# Mutating an antibody Fv against a Gryllotalpicola SDR family oxidoreductase

This site on a Gryllotalpicola SDR family NAD(P)-dependent oxidoreductase posed a mixed chemical problem. An antibody had to cover small nonpolar side chains on its helices while accommodating arginines, aspartates and exposed loop backbone close by. No affinities were measured, and every structure and outcome here was a computed prediction.

Target: MRVALVTGVTSRLRPGFAQARELGKQGYHVIIGSSERGSAELLSAELRAEGLSATPMRLDLGDTAGYTEIAAEVHRRFGRLDALVIEDGRHVKALRAALSPLLDAVPVA

Starting Fv: VH: EVQLQQSGAELVKPGASVKLSCTASGFTFTDYLIHWVKQRPEQGLEWIGRINPANGDTKYDPKFQGKATITADTSSNSAYLQLSSLTSEDTAVYYCSRVDGKLGMDYWGQGTLVTVSA VL: DIQMTQSPSSLSASLGGKVTITCKASQDMGKFVAWYQHKPGKGPRLLIHYAKNLAPGIPSRFSGSGSGRDYSFSISNLEPEDIATYYCLQFGRTSTFGGGTKLEIK

Folding the sequences together gives this model.
Amino acid sequence: MRVALVTGVTSRLRPGFAQARELGKQGYHVIIGSSERGSAELLSAELRAEGLSATPMRLDLGDTAGYTEIAAEVHRRFGRLDALVIEDGRHVKALRAALSPLLDAVPVA
Amino acid sequence: EVQLQQSGAELVKPGASVKLSCTASGFTFTDYLIHWVKQRPEQGLEWIGRINPANGDTKYDPKFQGKATITADTSSNSAYLQLSSLTSEDTAVYYCSRVDGKLGMDYWGQGTLVTVSA
Amino acid sequence: DIQMTQSPSSLSASLGGKVTITCKASQDMGKFVAWYQHKPGKGPRLLIHYAKNLAPGIPSRFSGSGSGRDYSFSISNLEPEDIATYYCLQFGRTSTFGGGTKLEIK
């Protein structure tokens, strides 16, 4: 099962929530990343009530020191990451770097 | 206490198949990936593949595509490695292990010796 | 697929000495690299995780370092029980062991 991490999902009004729902409908397991644990839990439960595969994750994009723990958790539970949706471009490079071992993009020739 | 208990040694004929088991205890089986590793003295350690027991998602090293099939049964907390079309090159010790996201393969089974002999 | 180029393939050193083993990954591993000790008749033993962190119960004479694609592992104050084969491991979407380093103590 493909796995997607969607960040910045602090309310159902965030573009990330609609994106998470769409990825779920495409067959992804969707990790709902929010700086607020409560909103991650609530919004992932909403997607599960719709029959979609979703789990919550507390993720503060401003806490770059915490990216290792995010990567370790995605690694432990899923061992893969197939899509990464970041609403705020300021953190794309740092978070993608921490997740790079899970992103199996291009085969080595 | 995390434990991975593997099935006993196997003596099998070339061309046959074998199914090895790895039973987990002391942790939530569906929260961790289970990996299989082949060990031959002269070839070192070779990663075979892994499974996510929660959903059956698998990934294999290309060298073991078509040779190995990894499955899991959540009702028995067990992962399985099936090896097909056995040859002498399949004679090895096979380990299962658990992967922690930071620690890597932190707990290992005791290993199962498979001997392929005519 | 990810390759782990480990060197040297074997080495010999004196008791009390120090050895260093390296692994070069074919891509950035984000420090998801571990080091294992393997002795005949036993399962592999985790020594170092996340490139530099000692596993529980491992003496501080074992050390690791590195980032990106380049990783190193060292044993100082070598003891007879350190005779083993050592492996690096990348772990992520797939896992890949290095070719191993047989350590002998003379």

HC and LC denote the antibody's heavy and light chains, each numbered sequentially. The baseline means the best design at the time of each trial.

## Trial 1: LC F91K

Given LC F91K, the variant was expected to fall far short of the baseline in binding. The CDR-L3 phenylalanine had rested against target H75, whereas the lysine variant had no reliable pose. Burying a charge there was probably costly.

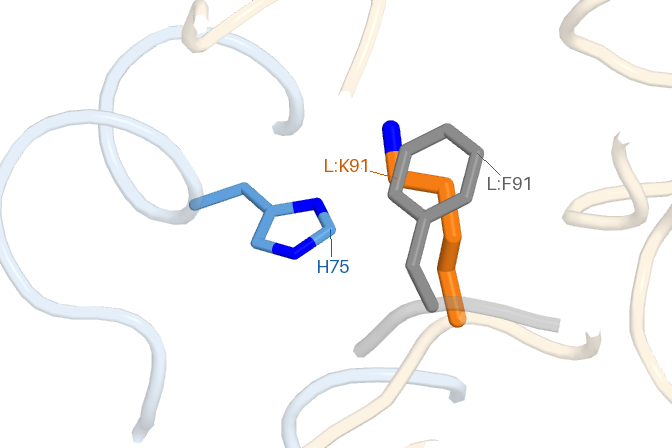
LC F91K overlaid on the baseline pose near target H75, with the old side chain gray, the new one orange and target residues blue. In every panel, a dashed line is a polar contact in that particular model; only those that persist from model to model count as bonds in the text.

## Trial 2: LC F91L

By the model's reckoning, LC F91L was a stronger binder, and it became the baseline. Leucine kept the contact with target H75. HC V99 and HC L103 now reached that histidine too, and HC L103 also met target A72, although LC R93 stopped packing against target R80. A smaller hydrophobe may have let CDR-H3 settle closer.

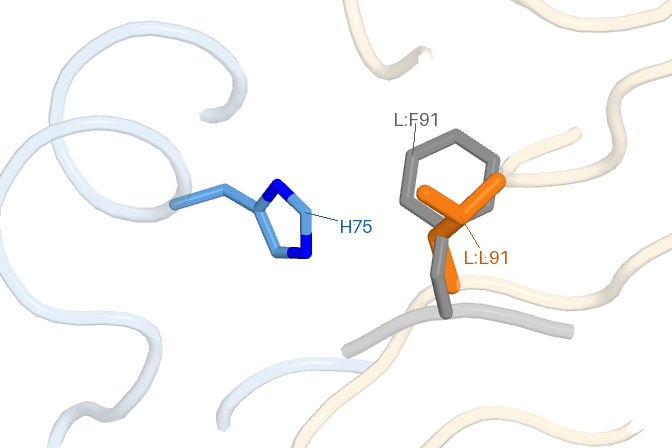
LC F91L beside target H75.

## Trial 3: HC N52Y/D57S

Given HC N52Y/D57S, the model expected greatly diminished binding. In CDR-H2, HC N52 had hydrogen-bonded to the backbone of target R77, and HC D57 had formed a salt bridge with target R80. No credible pose emerged, and either mutation could have been responsible.

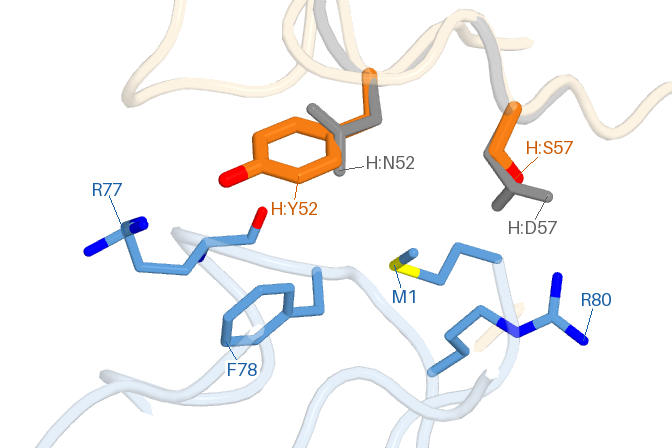
HC N52Y/D57S overlaid on the baseline pose near target M1, R77, F78 and R80.

## Trial 4: LC F32I

LC F32I was predicted to be a much weaker binder. The CDR-L1 ring had covered target A71, P101 and L102, and with isoleucine the Fv could not be placed confidently. A shorter, branched side chain probably could not span that nonpolar patch.

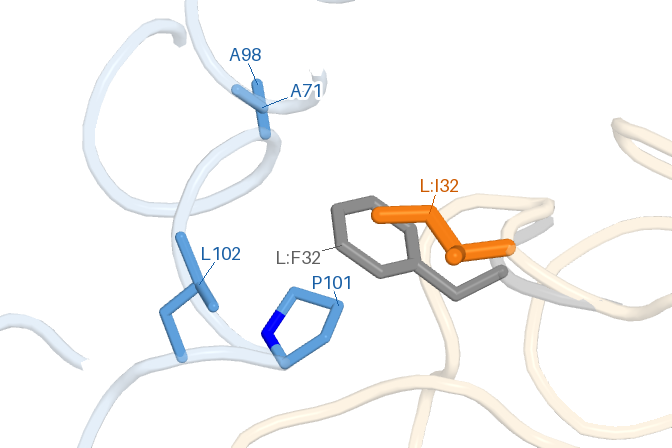
LC F32I with target A71, A98, P101 and L102.

## Trial 5: HC D31L with LC L91H

For HC D31L with LC L91H, the model indicated severely impaired binding. HC L31 kept the backbone hydrogen bond to target R76 and added packing against target R77, while LC H91 still touched target H75. HC K102 gained a salt bridge to target E69, and LC G92 a backbone hydrogen bond to target H75. However, HC V99 and HC L103 lost their packing, which may have outweighed those gains.

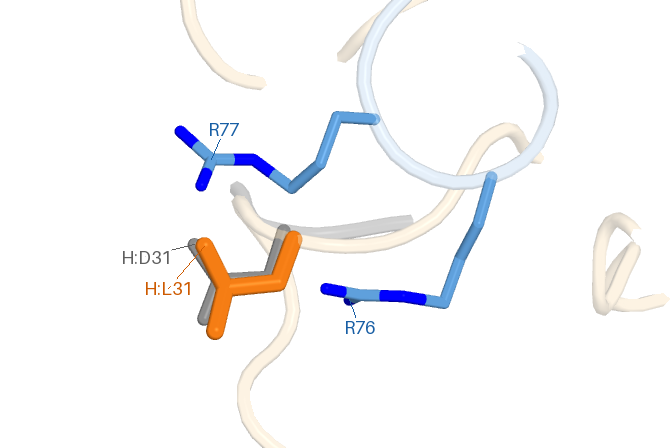
HC D31L beside target R76 and R77.

## Trial 6: LC Y50H

LC Y50H was thought to leave the Fv far less able to bind. The CDR-L2 tyrosine had both packed against target T68 and hydrogen-bonded to it. Histidine gave no dependable pose, perhaps because it was too short to do both jobs.

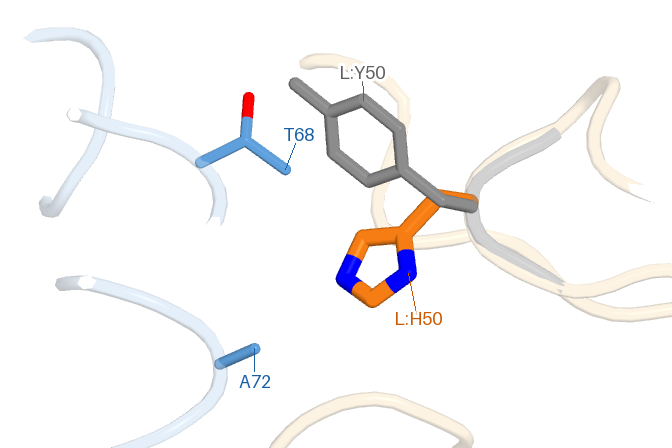
LC Y50H overlaid on the baseline pose near target T68 and A72.

## Trial 7: HC G101Y/K102R

With HC G101Y/K102R, the variant was expected to trail the baseline badly. Both original CDR-H3 residues had only grazed the target, and the tyrosine did no more. The arginine packed against target E69 and A72 and formed a salt bridge with target E73. Yet HC V99 and HC L103 again lost their packing, suggesting that the loop had shifted.

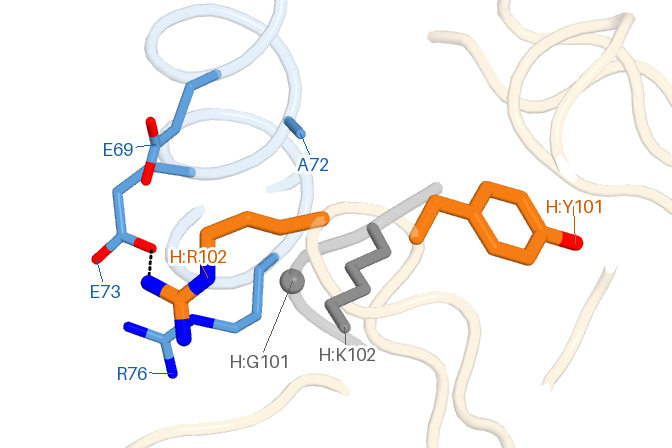
HC G101Y/K102R with target E69, A72, E73 and R76.

## Trial 8: HC V99E/G101F

The model rated HC V99E/G101F a far weaker binder. The valine had packed against target H75, the glycine had skimmed target A72 and R76, and the variant had no convincing pose. A buried carboxylate, a crowding ring or both could explain this.

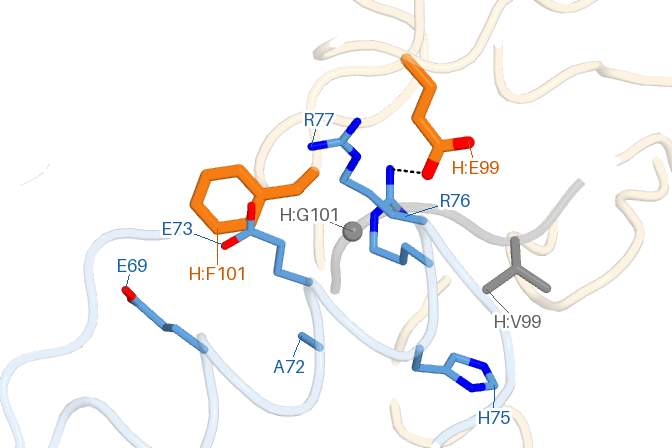
HC V99E/G101F with target E69, A72, E73, H75, R76 and R77.

## Trial 9: HC Y32D

Given HC Y32D, the model expected reduced binding. The CDR-H1 tyrosine had lain against target R76, and aspartate kept that contact while adding a salt bridge. An exposed ion pair apparently did not replace what a broad ring offered the arginine.

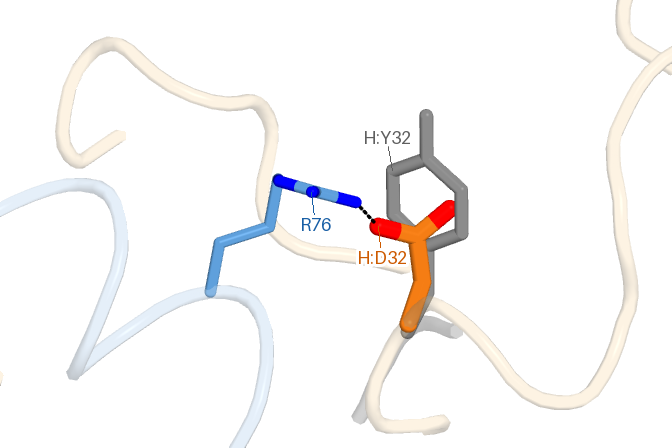
HC Y32D beside target R76.

## Trial 10: HC D57F with LC G92W

HC D57F with LC G92W was computed to bind much more weakly, with no trustworthy pose. The pair removed the aspartate that bridged to target R80 and put bulk where glycine had brushed target H75, G79, P101 and L102. Lost charge pairing and crowding were both plausible causes.

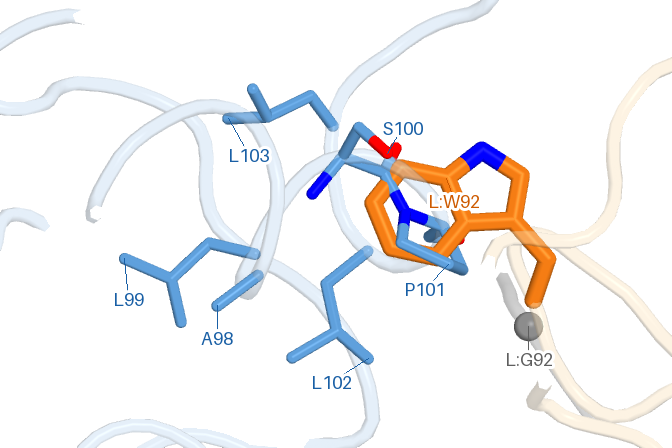
LC G92W overlaid on the baseline pose near target A98 through L103.

## Trial 11: LC R93M

The prediction for LC R93M was sharply impaired binding. Despite sitting near the like charge of target R80, the arginine had formed a salt bridge with target D82, hydrogen-bonded to the backbone of target L81, P101 and L102, and packed along target L102 to D104. Methionine yielded no reliable pose, presumably because it lacked the charge and side-chain donors.

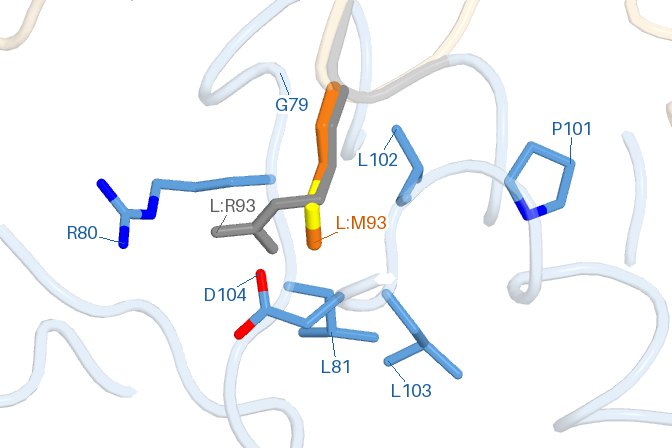
LC R93M overlaid on the baseline pose near target G79 to L81 and P101 to D104.

## Trial 12: HC N55D with LC V33I

HC N55D with LC V33I was thought to leave the Fv better able to bind, and both were carried forward. The CDR-H2 asparagine had scarcely reached target M1, whereas aspartate hydrogen-bonded to its backbone. Neither residue at LC 33 made steady target contact. The new bond was a plausible contributor, but an indirect effect of isoleucine could not be excluded.

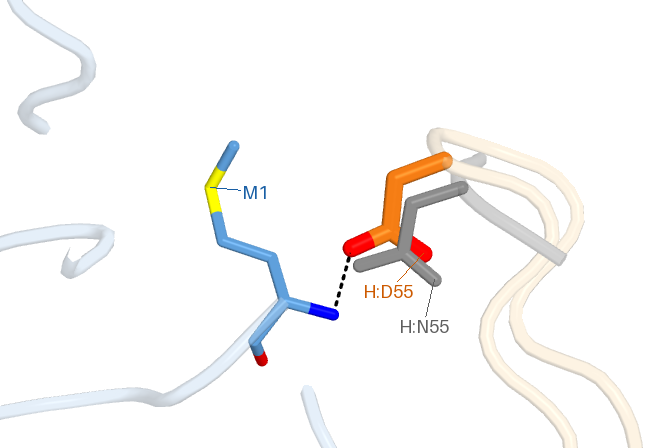
HC N55D beside target M1.

## Trial 13: LC F32W

Given LC F32W, the variant was expected to surpass the baseline, and it took over. Tryptophan retained target A71, P101 and L102 and also reached target H75. A backbone hydrogen bond to that histidine moved from LC L91 to LC G92, and LC R93 lost its packing against target L102. Taken with the isoleucine result, this suggested that the patch rewarded broad aromatic coverage.

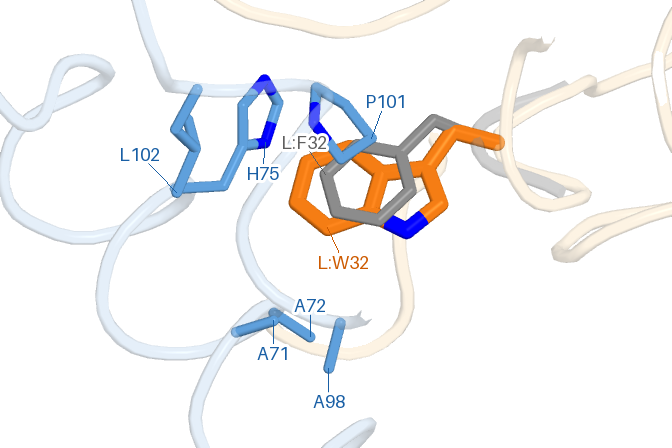
LC F32W with target A71, A72, H75, A98, P101 and L102.

## Trial 14: LC G30N

By the model's reckoning, LC G30N bound about as well as the baseline, which stayed. Glycine had made no steady contact. Asparagine hydrogen-bonded to the backbone of target A97 and packed against target P101, and LC R93 regained target L102. These contacts did not explain the lack of benefit.

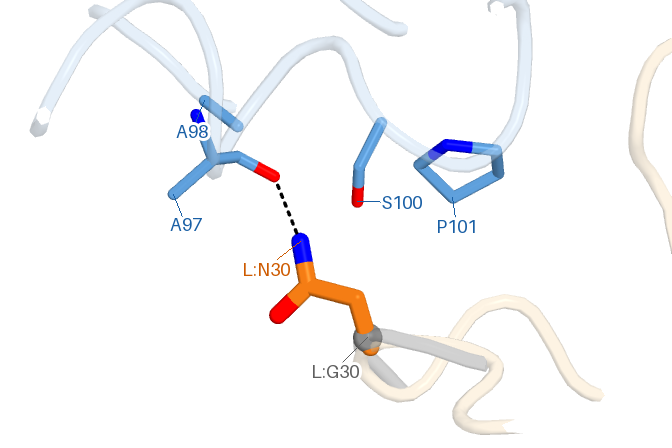
LC G30N with target A97, A98, S100 and P101.

## Trial 15: HC K102F

Given HC K102F, the model expected weaker binding. Lysine had no steady contact in this baseline, while phenylalanine packed against target A72. LC R93 gained packing against target R80, but LC Y50 lost its hydrogen bond to target T68, possibly the greater cost.

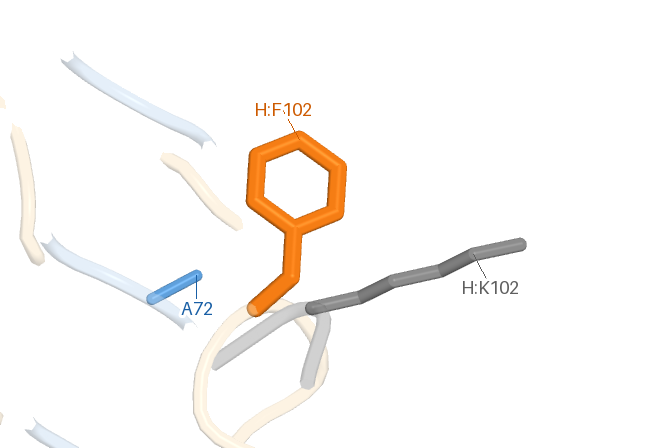
HC K102F beside target A72.

## Trial 16: LC R93E

LC R93E was predicted to be a far weaker binder, and no confident placement was found. By now, the arginine had salt bridges to both target D82 and D104 alongside its backbone bonds. Glutamate might have suited target R80, but it would probably have repelled both aspartates.

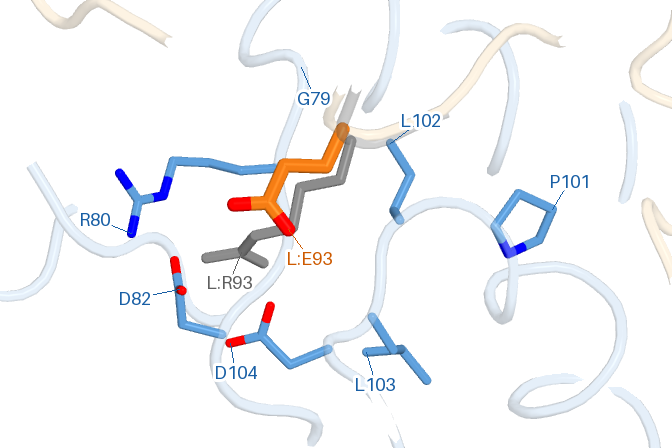
LC R93E overlaid on the baseline pose near target G79, R80, D82 and P101 to D104.

## Trial 17: LC M29R

For LC M29R, the model indicated essentially unaltered binding, so the baseline stood. Methionine had only grazed target P101, while arginine packed against it and hydrogen-bonded to its backbone. Ordering a flexible side chain may have offset the gain.

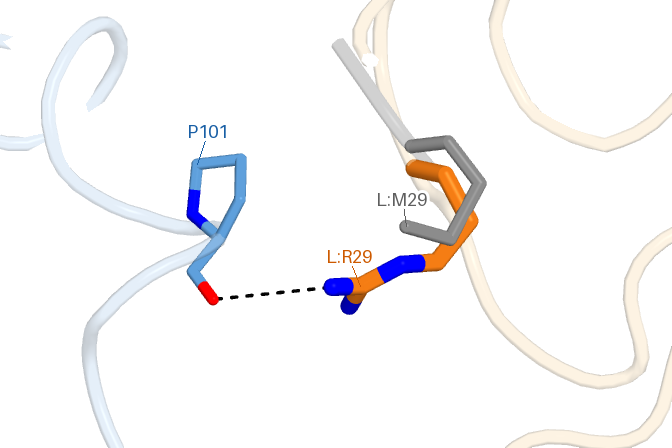
LC M29R beside target P101.

## The final design

The best design came from trial 13 and carried HC N55D and LC F32W/V33I/F91L. It had a confidently modelled interface and was predicted to bind far better than the starting Fv.

Final Fv: VH: EVQLQQSGAELVKPGASVKLSCTASGFTFTDYLIHWVKQRPEQGLEWIGRINPADGDTKYDPKFQGKATITADTSSNSAYLQLSSLTSEDTAVYYCSRVDGKLGMDYWGQGTLVTVSA VL: DIQMTQSPSSLSASLGGKVTITCKASQDMGKWIAWYQHKPGKGPRLLIHYAKNLAPGIPSRFSGSGSGRDYSFSISNLEPEDIATYYCLQLGRTSTFGGGTKLEIK

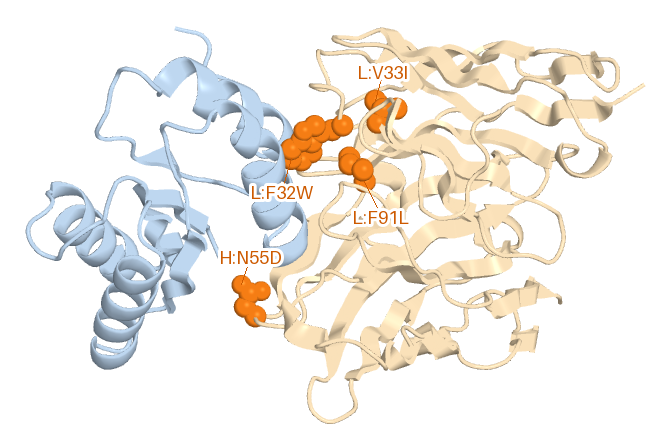
The final complex, with the target pale blue, the Fv pale orange and side chains that differ from the start as orange spheres.

## What this target wanted from a binder

The predictions favored a nonpolar cluster around target H75, with leucine at LC 91 joined by HC V99 and HC L103. They preferred a large aromatic at LC 32, over target A71, P101 and L102, and tyrosines at LC 50 and HC 32, against target T68 and R76 respectively.

Among polar contacts, they strongly favored arginine at LC 93, facing target D82, D104 and nearby backbone. The best design also used HC N52, D55 and D57 to engage the target's R77 backbone, M1 backbone and R80, though these positions were never tested singly.

The predictions argued against lysine at LC 91, smaller side chains in place of those aromatics, and phenylalanine at HC 102. Replacing glycine with a bulky ring at HC 101 or LC 92 also looked risky, but was only tried in pairs. Extra contacts at LC 29 or 30 brought no clear predicted gain, and new salt bridges did not rescue variants that lost established packing.